A lone arginine stands at the end of a helical stretch rich in phenylalanine on the target, a bacterial putative zinc ribbon domain-containing protein. That stretch and the neighbouring surface form the site for an antibody Fv, whose residues are numbered sequentially along each chain. Nothing here has been assayed: structures and binding outcomes alike are computed predictions.

Target sequence: MSKNKNCQSCGMPLSKDEKGGGTEKNGQKSDMYCSHCFENGEFVLPNLTVDEMKQRVQDKIAEFGLPKFMSGFFTRNIHKLERWKNS

Starting Fv: VH: QVQLQQSGPRLVRPSQTLSLTCAISGDSVSNKKSYWSWIRQSPSRGLEWLGRTFYFLEWRNDYAVSVKSRITVNPDTSRNQFTLQLNSVTPEDTALYYCAREVYVNKDSKVLYFDYWGQGTLVTVSS VL: QSALTQPASVSGSPGQSITISCTGTSSDIGEDTAFNWYQQHPDKAPKVLLYENSKRASGVSSRFSGSKSGNTASLTISGLQAEDQADYHCSSITKDAPTVFGGGTKLTVL

The two are predicted to dock like this:
Amino acid sequence: MSKNKNCQSCGMPLSKDEKGGGTEKNGQKSDMYCSHCFENGEFVLPNLTVDEMKQRVQDKIAEFGLPKFMSGFFTRNIHKLERWKNS
Amino acid sequence: QVQLQQSGPRLVRPSQTLSLTCAISGDSVSNKKSYWSWIRQSPSRGLEWLGRTFYFLEWRNDYAVSVKSRITVNPDTSRNQFTLQLNSVTPEDTALYYCAREVYVNKDSKVLYFDYWGQGTLVTVSS
Amino acid sequence: QSALTQPASVSGSPGQSITISCTGTSSDIGEDTAFNWYQQHPDKAPKVLLYENSKRASGVSSRFSGSKSGNTASLTISGLQAEDQADYHCSSITKDAPTVFGGGTKLTVL
């Protein structure tokens, strides 16, 4: 039973991850991180800052055609995700 | 044409939960371009936005800070409606409650606006 | 304190023009946001008049116009008529709240 509904790196809903989660070093699926953020026990972009992650998520939101002012409401809590509060 | 029809009890006792329903015709509650809000109005506070629900990748909520510890707004896709639950009410929650749809024009918009409103439900919180 | 400040009341005579102001108290309201205006007659739900500062909703008379300068929005009603007597509400966003309303302005037509 995952305690995390959303990826603790980017905020993506884990239920929407087509691969069912990122992978640990032993090949087990992560219950914290999505497959786009976490692979083989490591973050895909390990040196990314939280501000850079916010920008990447905002850029993805803009690709959906939503107004720019909405992107801040989706990203303002990224710094509270587990990846970022332990960095 | 979009129409919002409100229903729910008009008298609620202190400490109970205020529950209201807004039925939608002419649009879908799951329409990704529509945002579904509750607003209340009292003589002392004027119009006060309480919260909303909307679908973007998943169902999401935004709640006003003043009520966010007590409020829940939920969609009901099977009945094409959305609900307000406000817990632990006091007489200060007595107000005229509206549901409303929020929309934007296009990707260059800088604000949502309320284009359709329900008829209003006066809820009295009293012993 | 409300994030949007409106005068509590304004008045005018038939045929005159009046302006209702709405001022944001946060710096992020003014530069990158827009304002909406709603008209509310007694015992009725609010109805959108203007959105995006100055765009009129369907069926709204050209006597209603709007503008924005900095963090202050203005609603101007020209050629006042008795039916313009109503409450007028502005709204916008802040970085912390996706929707905020002003306190409202009661317009009296003398």

Each trial mutates the parent sequence, meaning the best design so far. The first makes heavy-chain F56W in CDR-H2, where the phenylalanine lies against target I61, F64, L66 and F74. The F56W variant is predicted to bind less strongly. It cannot be placed reliably on the target, but the larger indole may fit this hydrophobic patch poorly.

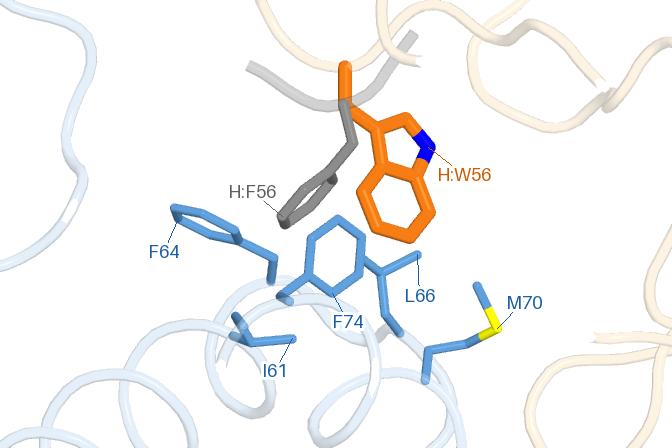
Heavy-chain F56W beside target I61, F64, L66 and F74, with the old side chain gray, the new one orange and target residues blue. Only one of the repeated predictions is pictured each time, with dashes for its possible hydrogen bonds; a bond that most other predictions lack is treated as absent in the text.

Trial 2 makes heavy-chain L57Q/N106F/K107M. The leucine contacts target F64, while in CDR-H3 the asparagine grazes P67 and the lysine skims G65 to K68. The predicted hold on the target is far looser. No dependable structure emerges; a polar glutamine beside target F64 is one possible cause.

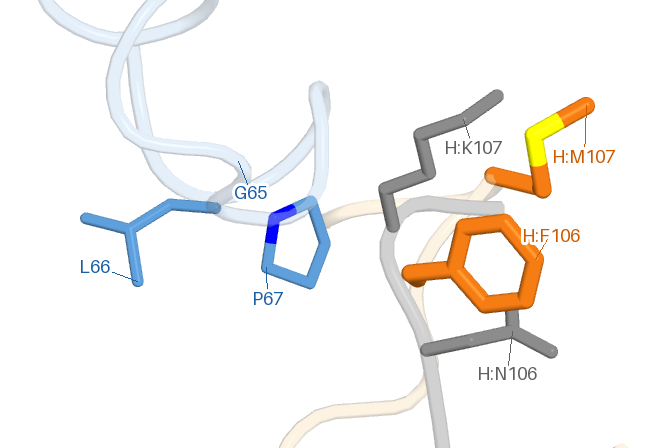
Heavy-chain N106F/K107M near target G65, L66 and P67.

Trial 3, heavy-chain Y35K/F56M/S109R, replaces residues resting on target M70, the hydrophobic patch and P67, respectively. The model suggests this may render the Fv much less potent at binding. Its position is uncertain, though removing two rings and adding two charges plausibly suits a nonpolar surface badly.

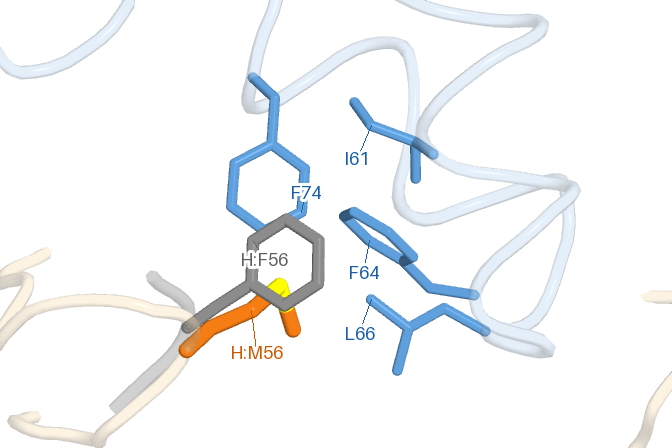
Heavy-chain F56M among target I61, F64, L66 and F74.

Trial 4 pairs heavy-chain Y104F with light-chain I93V. The tyrosine touches target L66 and P67, and the isoleucine F69. This form is predicted to perform on a par with the parent sequence, which is retained. Both new residues keep those contacts, and the valine also reaches target F73, suggesting that the lost hydroxyl and methyl matter little together.

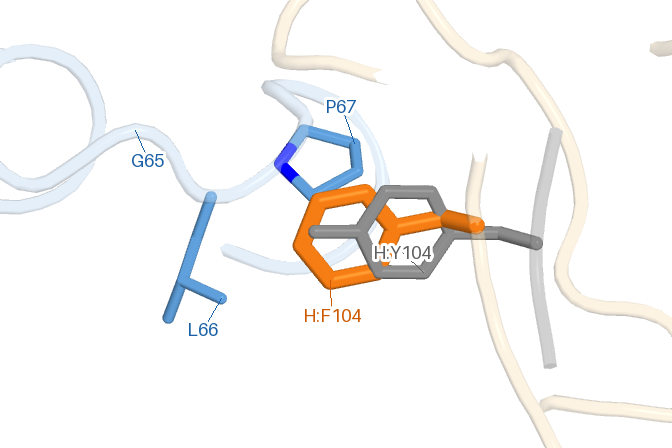
Heavy-chain Y104F beside target G65, L66 and P67.

Trial 5 combines light-chain I93V, beside target F69, with heavy-chain L112S, whose leucine covers target F69 and M70. The modelled association seems to deteriorate sharply, and no trustworthy pose results. Because the valine is tolerated in trial 4, losing the leucine's hydrophobic surface is the likelier cause.

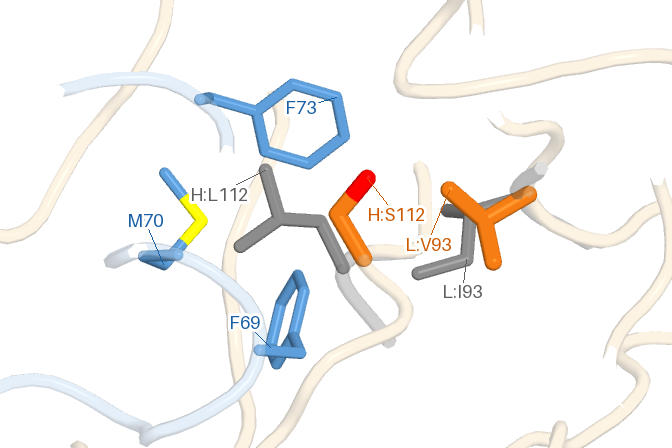
Light-chain I93V and heavy-chain L112S near target F69, M70 and F73.

Trial 6 makes heavy-chain F56P/R60S/S109T, at residues touching the target's hydrophobic patch, F74 and P67, respectively. Against the parent sequence, computed binding is far weaker. The new contacts are unresolved, but two large side chains leave target F74, and proline may distort the loop.

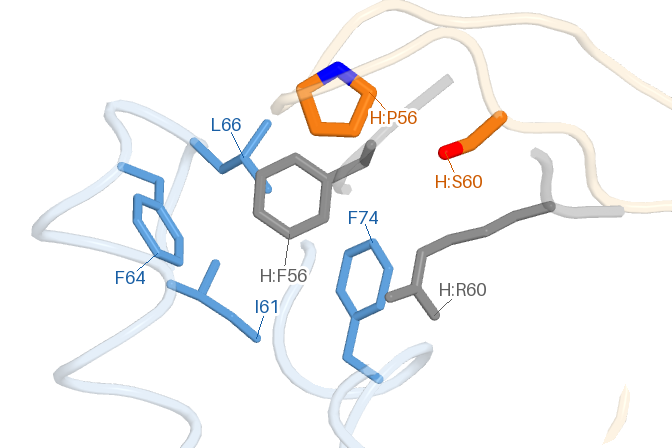
Heavy-chain F56P/R60S facing target I61, F64, L66 and F74.

Trial 7, heavy-chain F56R/R60W, changes the same two neighbours of target F74. This variant is expected to bind much less strongly. Its geometry remains undetermined, although burying arginine in the hydrophobic patch would probably be costly.

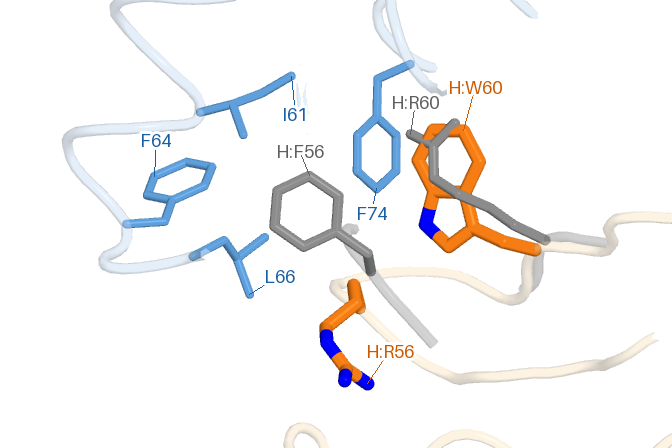
Heavy-chain F56R/R60W facing target I61, F64, L66 and F74.

Trial 8 makes light-chain D96Y in CDR-L3, where the aspartate only brushes target R76. The predicted hold is tighter, and the variant becomes the parent sequence. The tyrosine lies against R76 and forms a backbone hydrogen bond with it. A broad ring may engage the long arginine better than a poorly placed charge does. Elsewhere, heavy-chain F54 and light-chain A97 gain contact with target F73, while heavy-chain Y55 loses its hydrogen bond to target K16.

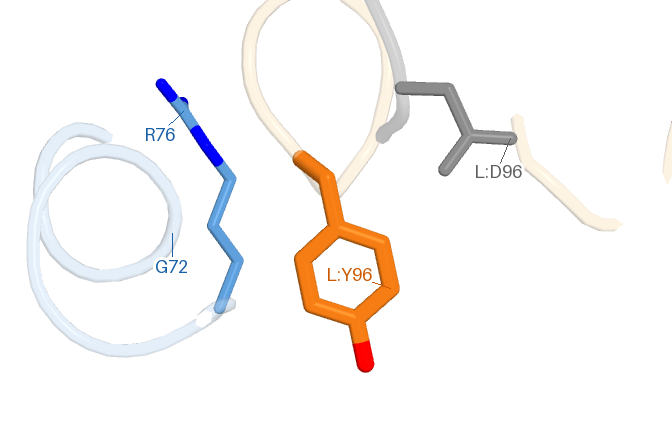
Light-chain D96Y beside target G72 and R76.

Trial 9, heavy-chain F56N, replaces the ring now touching target F64, L66 and F74. By prediction, it leaves the Fv far less potent at binding. No reliable complex is obtained, but a small polar amide presumably cannot cover these nonpolar side chains.

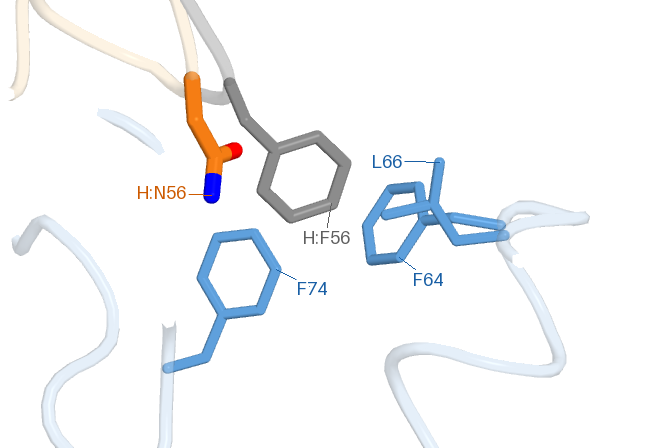
Heavy-chain F56N near target F64, L66 and F74.

Trial 10 makes heavy-chain F54L, where the phenylalanine meets target F73 and F74. In the model, this form performs far worse than the parent sequence. Its placement is unclear; since leucine is also hydrophobic, the ring's shape and reach probably matter.

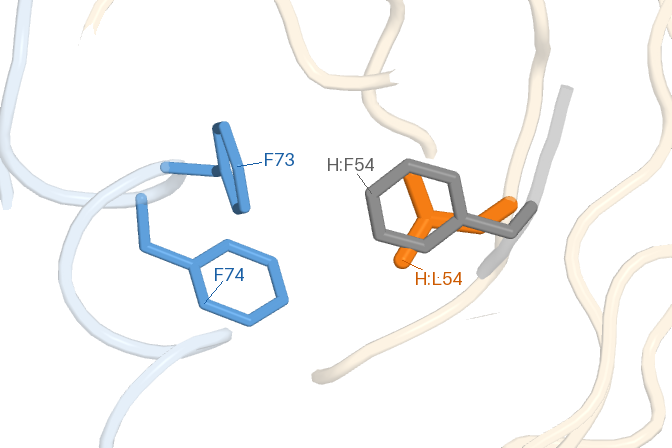
Heavy-chain F54L beside target F73 and F74.

Trial 11 makes heavy-chain N61V/V111G. The asparagine has a backbone hydrogen bond to target R76, and the original valine grazes target F69. The computed association seems to improve, and both mutations are carried forward. Neither new residue makes much contact, but heavy-chain F54 gains target M70 and heavy-chain R60 gains target F73. Any benefit may therefore be indirect, through how the loops settle.

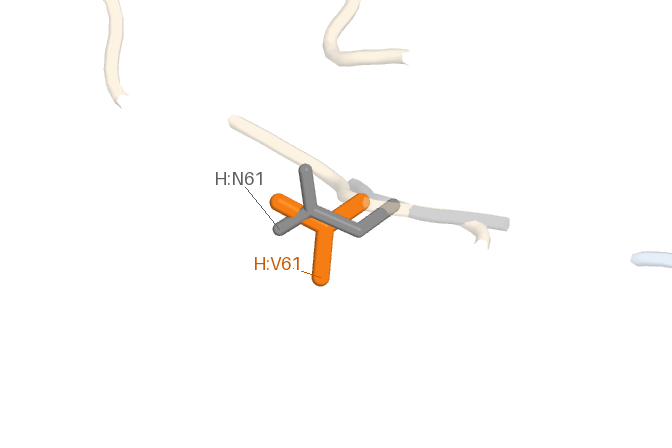
Heavy-chain N61V, with no target residue close enough to be drawn.

Trial 12, heavy-chain R60Y/G111Y, replaces an arginine lying on target F73 and F74 and a glycine just reaching F69. Compared with the parent sequence, predicted binding is weaker. Heavy-chain Y60 keeps both partners and heavy-chain Y111 meets target K68, but the Fv shifts, losing CDR-H2 contacts with target F64 and a hydrogen bond to N6. The added bulk in CDR-H3 may drive this shift, though it is not tested alone.

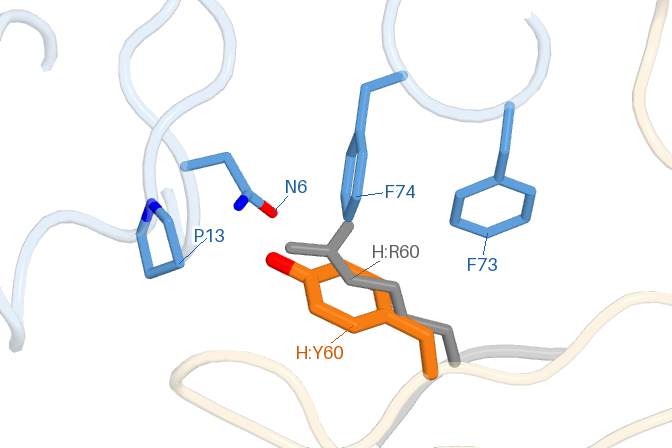
Heavy-chain R60Y among target N6, P13, F73 and F74.

Trial 13 makes heavy-chain S109R, where the serine lightly touches target P67 and F69. The variant is predicted to bind much less strongly. No credible pose is available, but a long, charged side chain may be hard to accommodate beside these nonpolar residues.

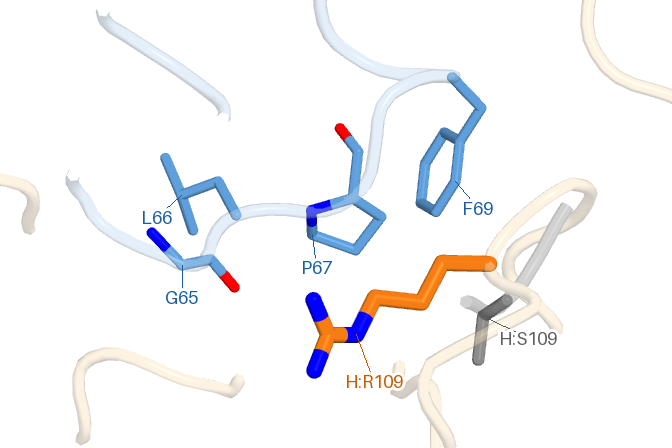
Heavy-chain S109R near target G65, L66, P67 and F69.

Trial 14 tests heavy-chain R60W alone, replacing the arginine over target F73 and F74. The modelled hold is neither tighter nor looser, so the parent sequence stands. Tryptophan keeps both contacts and adds target P13, which suggests that a positive charge is dispensable here.

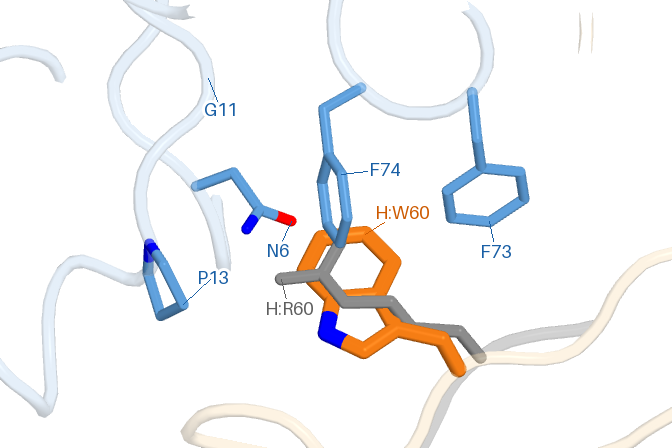
Heavy-chain R60W among target N6, P13, F73 and F74.

Trial 15, light-chain Y96D, removes the tyrosine that now rests on target G72 and R76. The reversion is expected to render the Fv far less potent at binding. Aspartate scarcely reaches R76, the backbone hydrogen bond disappears, and heavy-chain F54 and R60 lose target F73. The tyrosine thus appears to support packing beyond its own position.

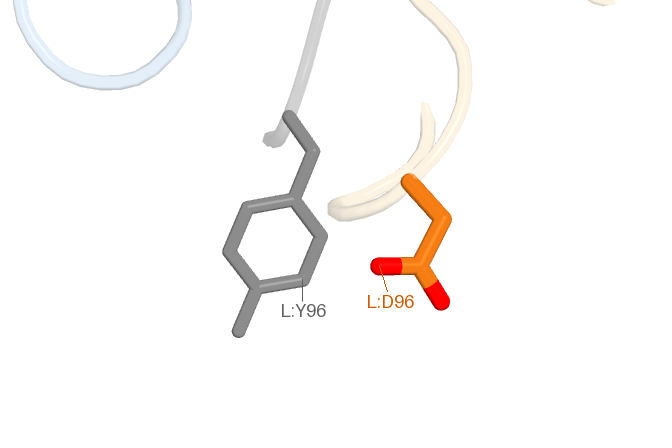
Light-chain Y96D, with no target residue near enough to be drawn.

Trial 16 joins light-chain Y96D to heavy-chain F56L, removing one ring from target G72 and R76 and another from F64, L66 and F74. This form is computed to perform worse than the parent sequence. The leucine contacts target M70 and F74, and the aspartate now lies against R76. The loss is smaller than with the reversion alone, so leucine itself may be tolerated.

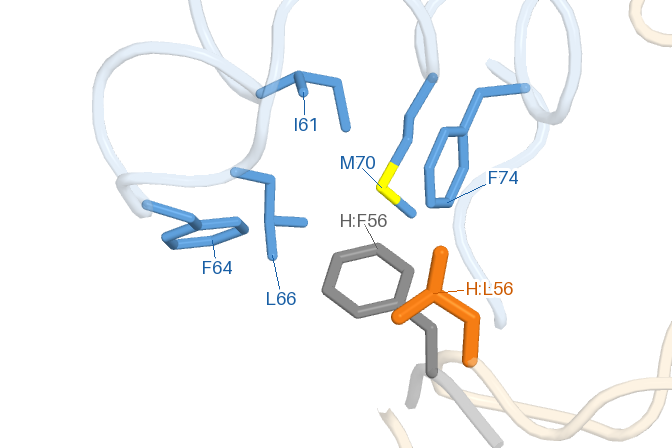
Heavy-chain F56L among target F64, L66, M70 and F74.

Trial 17 makes heavy-chain F56Y/L57Y/R60Y. On the target, the phenylalanine touches F64, L66 and F74, the leucine P13, K16 and F64, and the arginine F73 and F74. The predicted association seems to improve, giving a new parent sequence. Heavy-chain Y56 contacts target K16, G65 and L66 and hydrogen-bonds to the backbone of F64 and G65. Heavy-chain Y57 keeps target P13 and K16 and adds a backbone hydrogen bond to S15, while heavy-chain Y60 keeps both phenylalanines and hydrogen-bonds to target N6. Tyrosine's combination of ring and hydroxyl plausibly suits this boundary between nonpolar and polar surface, but no single mutation can take the credit.

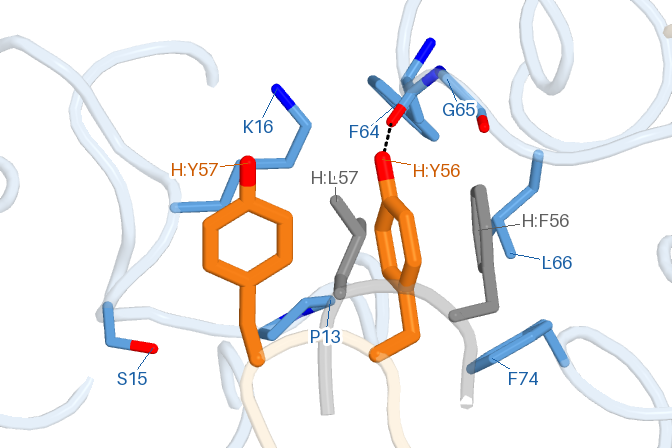
Heavy-chain F56Y/L57Y near target P13, S15, K16, F64, G65 and L66.

Trial 18 combines heavy-chain S109W/K110Y with light-chain P98E. The serine rests on target F69, the lysine grazes it, and the proline brushes target R76. Against the parent sequence, modelled binding is far weaker. The new tyrosine meets target K68 and F69, but the tryptophan hardly engages and the glutamate finds no stable partner. Heavy-chain Y56 loses its bond to the target F64 backbone, and heavy-chain K68 approaches the like-charged target K80; either may contribute.

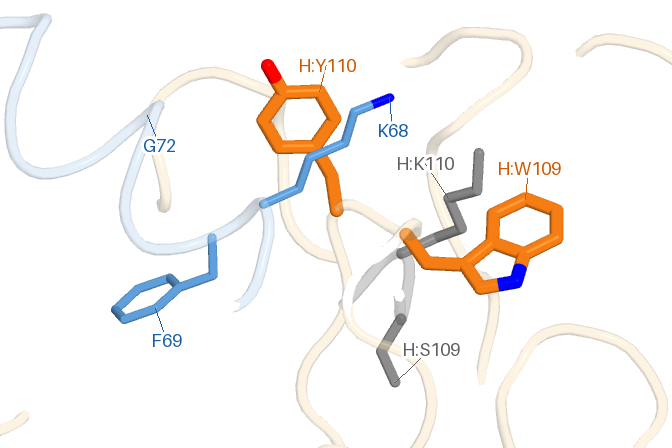
Heavy-chain S109W/K110Y near target K68, F69 and G72.

The best design is therefore that of trial 17, carrying heavy-chain F56Y/L57Y/R60Y/N61V/V111G and light-chain D96Y. It is predicted to bind far better than the starting Fv, with moderate confidence in the modelled interface.

Final Fv: VH: QVQLQQSGPRLVRPSQTLSLTCAISGDSVSNKKSYWSWIRQSPSRGLEWLGRTFYYYEWYVDYAVSVKSRITVNPDTSRNQFTLQLNSVTPEDTALYYCAREVYVNKDSKGLYFDYWGQGTLVTVSS VL: QSALTQPASVSGSPGQSITISCTGTSSDIGEDTAFNWYQQHPDKAPKVLLYENSKRASGVSSRFSGSKSGNTASLTISGLQAEDQADYHCSSITKYAPTVFGGGTKLTVL

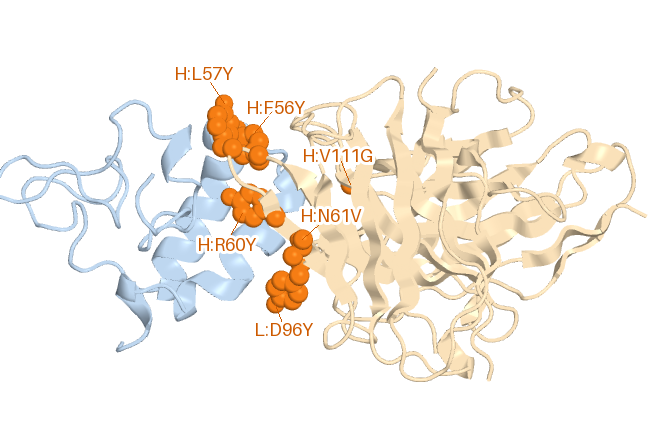
The whole final complex, with the target pale blue, the Fv pale orange and side chains that differ from the start as orange spheres.

Against this target, the predictions favor an aromatic CDR-H2: phenylalanine at heavy-chain 54 against target M70 and F73, and tyrosines, supported as a set, at heavy-chain 56, 57 and 60, where packing combines with hydrogen bonding. At target R76 they favor tyrosine over aspartate at light-chain 96, while heavy-chain D62 supplies a salt bridge. Around target F69 they favor retaining heavy-chain Y104 and L112, an aliphatic residue at light-chain 93 and a small one at heavy-chain 109. Valine and glycine at heavy-chain 61 and 111 are favored as a pair despite little direct contact. On the heavy chain, the predictions argue against tryptophan or asparagine at 56, leucine at 54 and arginine at 109, and more tentatively against serine at 112 and added bulk from 109 to 111.